Side-chain swaps in an antibody against a DUF1987 protein

The target is a DUF1987 domain-containing protein from Crocinitomicaceae.

Target sequence: MENLVIKGSDKTPHFNMQPNGNISFGGVSMPEDAADFYFRIIDWISDYYRNPSTKTDITVSFKYLNSSSSSMIFKIFHCLNNLHITGKTRVKCYWYYEKSDEMMKNYIERVMTYAEDIDFKVYPTDNILDAQAS

Starting antibody Fv, with VH and VL each numbered sequentially: VH: EVQLVESGGGLVKPGGSLKLSCAASGFTFSDYWMSWVRQSPEKRLEWVAEVNQDGSEKYYPDTLTGRFTISRDNAKNTLYLEMTSLRSEDTAMYYCASNRDGREYWGQGTLVTVSA VL: DIVMTQSPSSLAVSVGEKVTMSCRSSQSLGEGAPFGDRLAWFQQKPGQSPKMLIYWADIRFSGVPDRFTGSGSGTDFTLTISSVQAEDLAVYYCKQGLPPVTFGGGTKLEIK

This is the structural model for those sequences.
Amino acid sequence: MENLVIKGSDKTPHFNMQPNGNISFGGVSMPEDAADFYFRIIDWISDYYRNPSTKTDITVSFKYLNSSSSSMIFKIFHCLNNLHITGKTRVKCYWYYEKSDEMMKNYIERVMTYAEDIDFKVYPTDNILDAQAS
Amino acid sequence: EVQLVESGGGLVKPGGSLKLSCAASGFTFSDYWMSWVRQSPEKRLEWVAEVNQDGSEKYYPDTLTGRFTISRDNAKNTLYLEMTSLRSEDTAMYYCASNRDGREYWGQGTLVTVSA
Amino acid sequence: DIVMTQSPSSLAVSVGEKVTMSCRSSQSLGEGAPFGDRLAWFQQKPGQSPKMLIYWADIRFSGVPDRFTGSGSGTDFTLTISSVQAEDLAVYYCKQGLPPVTFGGGTKLEIK
């Protein structure tokens, strides 16, 4: 399977999805049609699920998520949690957020509760742009 | 644009046979699970058959096993349903459906009428 | 087989009203899929084939208006139309995707 690279915009997030288990995404997510935007990411993760790398390292750096994007990210982490449970890979997630963003902090806590088997490392930061390394 | 176009329906007598086709376009056919679903005159929907991406796994409800055979030709982007020993209760609109990662598309259907 | 029960069997509302309809499964749908419950909602307008509205219980299919919302988990699922439009006249079906795949009996929505 191939890398999936999606360039971000002022309204859509960036994604870098590598079959070797290095996964990163972030930025602003408020696409007009979340299902239409996210289907490539979903299909990529579904394919990865069948034959993953032995280690999966995920870096997340969202600045903003609208409601429909939040639902999609929840489904993605549900899948990643199930993948971790299979024992085919070890999933670890590094999640960066702006220190003053209480809504994002609360969202991250909900994801961690839902995807309870994933090893999360959560980093409040003064500038999310420094954390959005491609 | 995703398109699924069913054909091969018609009038057949009980005990007869019929082979349905579904021509697919607008997506990578071999990436999708394919299925047949029928709708009775009473508007009840019933799953009839399903086949995985390469055609190696085929699934049927117990009540239809042995009478209906699903197959696919990925070189022609075509799904098939071979029906044998047809009965009046098989009278329905037969829909072709495609599914990948939860997303499901349906065709417009082809009518099969089984009547003496 | 998992039995899917929809209620009500029919209802009639005026344009702009909120509609809620129910789908209940005989067994929990919480197992068996990587991304969540395999519960989908379909809309069938008169003379047309069914079209998907919602999948994984609460994700709107591409192109579906925001007024359609799916919710629920396990055995109890709901489709809500926040402000019904005249074009929403249809029969609505729920479907569970665990083999063998089964459908509900439908809810007919009429516009007064």

Every structure and every change in binding described here is a prediction, not a measurement.

Versus the parent sequence, meaning the best design so far, the mutant with VH R100L and VL S62R is predicted to bind far worse. VH R100 forms salt bridges with target D43 and D47, which leucine cannot make, and VL S62 hydrogen-bonds to target D33. The mutant has no reliable modelled placement, so lost charge pairing is only a plausible cause.

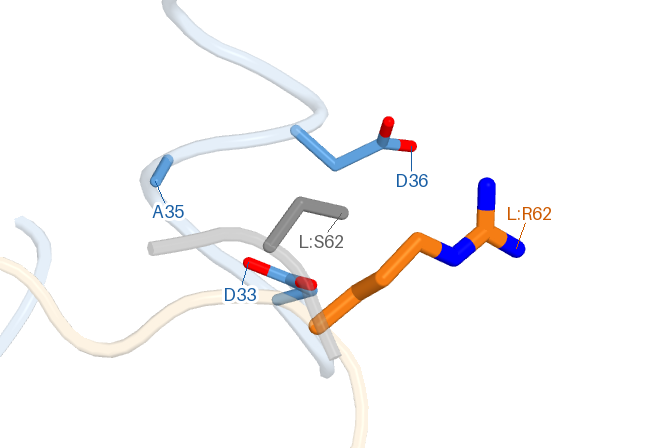
VL S62R near target D33, A35 and D36, with the old side chain gray, the new one orange and target residues blue. The close-ups each come from a single predicted structure, whose polar contacts are dashed; a bond that most other predictions lack is treated as absent in the text.

The combination of VH D101H, VL P34Y and VL I59L is a large predicted loss for binding. In the parent, VH D101 hydrogen-bonds to target S46, VL P34 lies against target Y49, and VL I59 packs on target S71, M72 and K75. The new rings or the differently branched leucine may fit poorly, but the complex is too uncertain to tell.

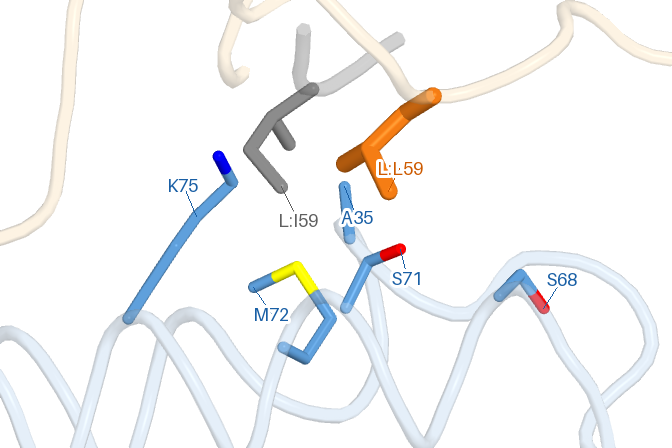
VL I59L beside target S68, S71, M72 and K75.

Making VH D101Y together with VL P34L, F35Y and S62P is expected to lower affinity sharply. VL F35 sits against target I42, I45, S46, K75 and C79, a largely nonpolar patch where an added hydroxyl could be costly. All the swaps alter contact residues, however, and no dependable structure emerges to separate them.

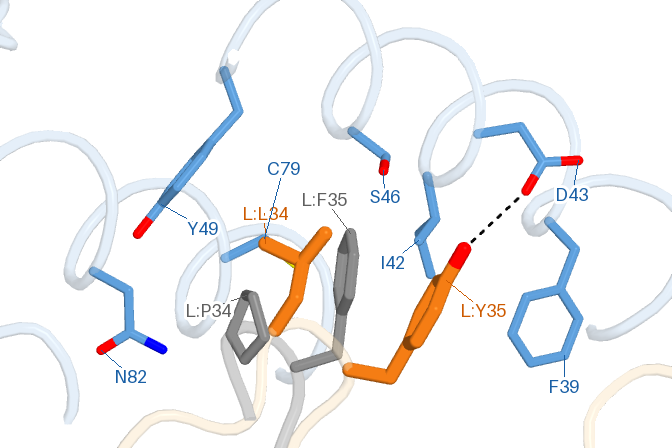
VL F35Y and P34L with target I42, S46, Y49 and C79.

Swapping in VH R100K, VH R103N and VL F35Y yields a binder predicted to grip the target much less firmly. VH R103 packs on target F39 and pairs with target D43. Asparagine gives up that reach and charge, while lysine at VH 100 keeps the charge but offers fewer hydrogen-bonding options. The new contacts cannot be modelled with confidence.

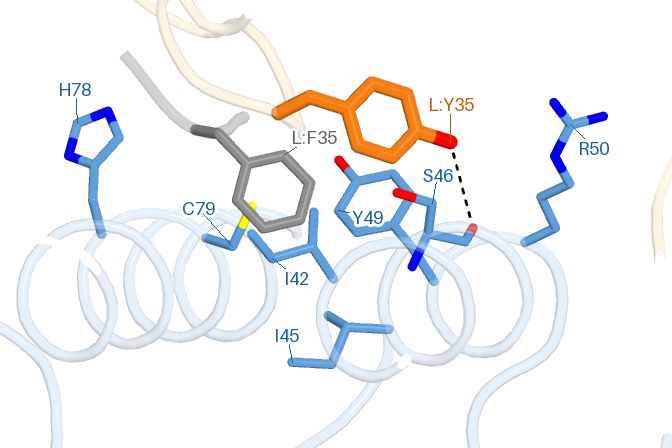
VL F35Y among target I42, I45, S46 and C79.

Given VH N99F and VL P34M, the antibody will likely bind far worse. VH N99 has no stable target contact, whereas the backbone of VL P34 hydrogen-bonds to target C79 and N82. Either swap might reshape its loop, but the mutant's position on the target is unresolved. The starting design remains the parent.

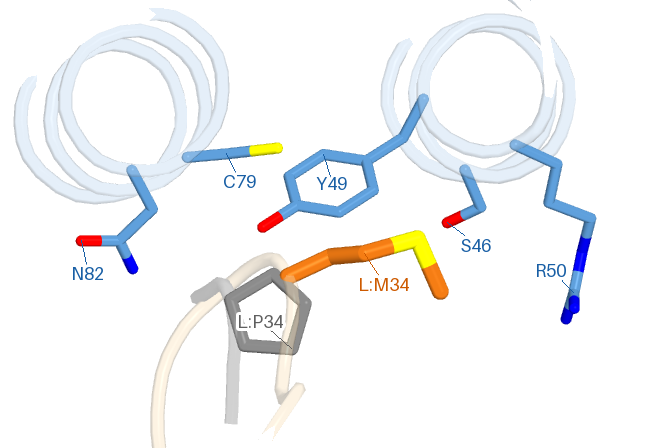
VL P34M near target Y49, C79 and N82.

With VL R38Q and L98N, predicted binding improves over the parent sequence. These positions, in CDR-L1 and CDR-L3, make no lasting target contact before or after, so contacts do not explain the gain. An effect on loop shape is possible. Both swaps are carried forward.

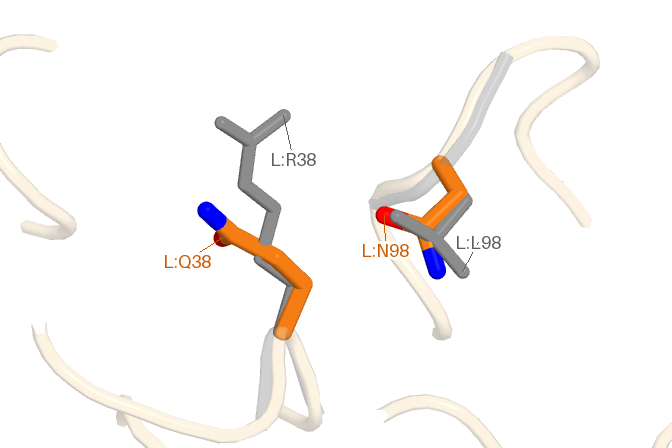
VL R38Q and L98N, with no target residue close enough to draw.

Against this new parent, the mutant with VH D101N, VL L29I and VL A33G is predicted to bind better. VH D101, in CDR-H3, holds a negative charge close to target D43. Asparagine keeps the contacts with target I42 and S46 and replaces that likely repulsion with a hydrogen bond to D43.

VL 29 stays away from the target, and VL 33 loses a faint contact. Meanwhile, VL E31 engages target H78, and VL S62 switches from target D33 to the backbone of target D36. The asparagine offers the clearest rationale, though it is not tested alone. All three swaps are kept.

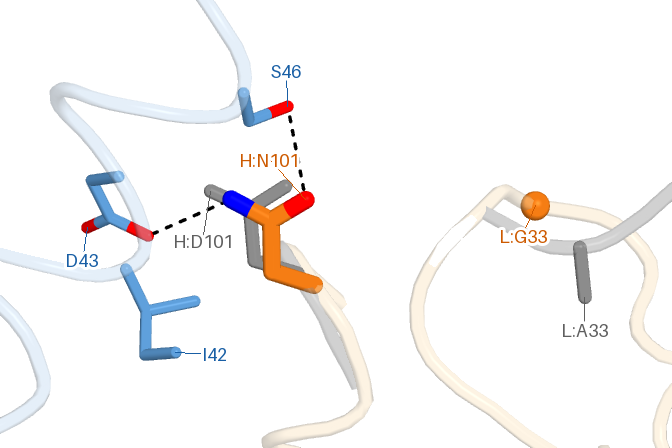
VH D101N and VL A33G, with target I42, D43 and S46.

The set of VH Q53E with VL G30S, P34R and P99R is a predicted gain for binding. Only VL 34, in CDR-L1, contacts the target. Arginine preserves proline's packing on target Y49 and C79 and its backbone bond to target N82, while adding a hydrogen bond to target S46. VL E31 loses its hold on target H78. A long side chain with a polar tip seems to suit this site, but the credit belongs to the whole set, which becomes the parent.

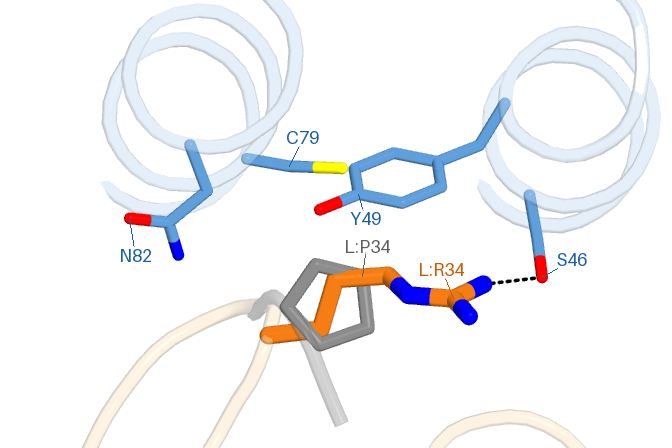
VL P34R with target S46, Y49, C79 and N82.

Introducing VH N101D, VL Y55S and VL S62D is expected to lower affinity greatly. Aspartate at VH 101 again sets like charges together at target D43 and no longer packs on target I42. VL S55 loses tyrosine's light touch on target A35 and M72, and VL D62 loses the bond to the backbone of target D36. VL R34 and F35 also shed contacts. Adding acids to face an acidic surface probably contributes.

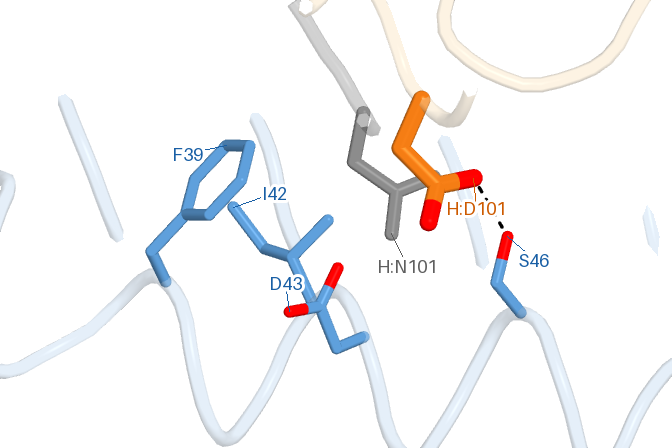
VH N101D beside target F39, I42, D43 and S46.

VL G33E with G36A yields a binder predicted to hold the target less firmly. VL E33 gains backbone hydrogen bonds to target H78 and N82, and VL A36 packs on target K75. However, VL F35 stops packing on K75, VL W56 loses its backbone bond to K75, and VL R34 releases target S46. The new contacts may come at the expense of more useful ones.

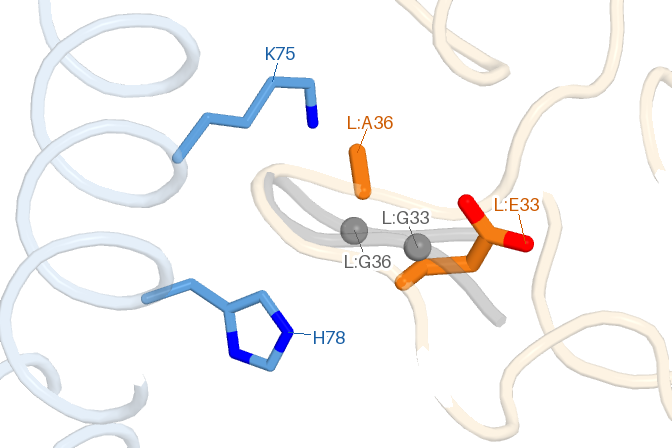
VL G33E and G36A near target K75 and H78.

If the parent is given VL G33A, R34L and R99L, it will likely bind about as well. VL L34 still packs on target Y49 and C79, losing the hydrogen bond to target S46 but gaining a backbone bond to C79. VL A33 adds backbone bonds to target H78 and N82, and VL 99 remains out of contact. Arginine therefore appears dispensable at VL 34 in this setting, although the changes may offset one another. The parent is retained.

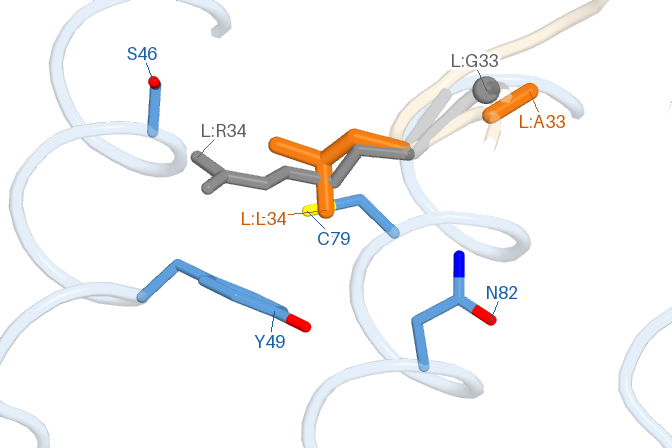
VL R34L and G33A with target S46, Y49, C79 and N82.

With VH N101I and R103Q, predicted binding deteriorates steeply versus the parent sequence. Isoleucine packs on target F39, I42 and D43 but cannot hydrogen-bond to D43 or S46. Glutamine keeps the contact with F39 but forfeits the salt bridge to D43. VH R100 also loses its salt bridge to target D47. Extra packing seems a poor exchange for polar partners at these acids.

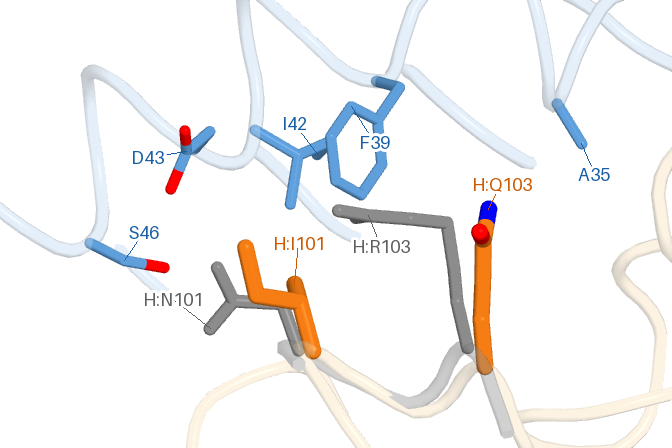
VH N101I and R103Q facing target F39, I42, D43 and S46.

Relative to the parent, the mutant with VH S56N, VL R34A and VL G36E is predicted to bind far worse. VH 56 is out of contact either way. VL A34 still touches target Y49 but no longer reaches target S46 or C79. VL E36 packs on target H78 and hydrogen-bonds to target Y114, without rescuing the design. Since leucine is tolerated at VL 34, lost packing or the replaced glycine is a likelier cause than the missing S46 bond.

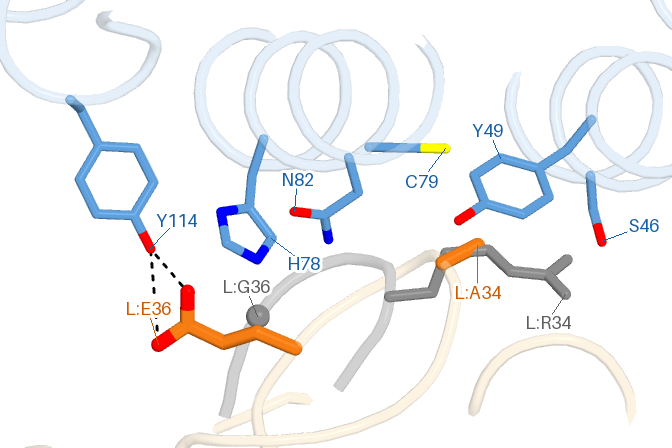
VL R34A and G36E with target S46, Y49, H78, C79 and Y114.

Pairing VH N101T with VL G33S is a predicted loss for binding. Threonine packs on target I42 and D43 and keeps the hydrogen bond to D43, but drops the one to target S46. VL S33 and its neighbors gain backbone bonds to target H78, C79 and N82. Those apparently do not compensate, which suggests value in a VH 101 side chain that bonds to both D43 and S46.

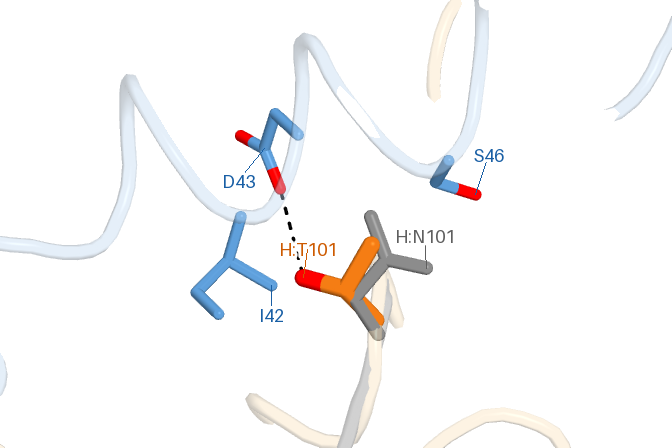
VH N101T beside target I42, D43 and S46.

The best design overall is predicted to bind far better than the start. It carries VH Q53E and D101N, with VL L29I, G30S, A33G, P34R, R38Q, L98N and P99R.

Final sequence: VH: EVQLVESGGGLVKPGGSLKLSCAASGFTFSDYWMSWVRQSPEKRLEWVAEVNEDGSEKYYPDTLTGRFTISRDNAKNTLYLEMTSLRSEDTAMYYCASNRNGREYWGQGTLVTVSA VL: DIVMTQSPSSLAVSVGEKVTMSCRSSQSISEGGRFGDQLAWFQQKPGQSPKMLIYWADIRFSGVPDRFTGSGSGTDFTLTISSVQAEDLAVYYCKQGNRPVTFGGGTKLEIK

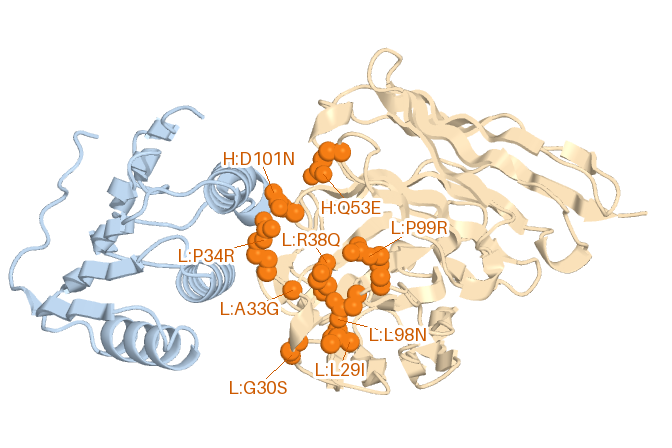
The final complex, with the target pale blue, the binder pale orange and side chains that differ from the start as orange spheres.

The predictions favor a binder that meets target D43 and D47 with arginines at VH 100 and 103, and places a neutral amide at VH 101 to bond with target D43 and S46. On the adjoining surface, they favor phenylalanine at VL 35 against target I42, I45 and C79, and a side chain at VL 34, such as arginine or leucine, that packs on target Y49 and C79. VL W56, D58 and I59 surround target K75 with packing and a salt bridge, while VL S62 and G63 hydrogen-bond to target D36 and D33.

The predictions disfavor acids at VH 101 or VL 62, removing the CDR-H3 arginines, and enlarging VL G36, although each is seen only alongside other swaps. Additional backbone bonds near target H78 and N82 bring no evident benefit in these mutants, so a new contact should be weighed against whatever is lost with it.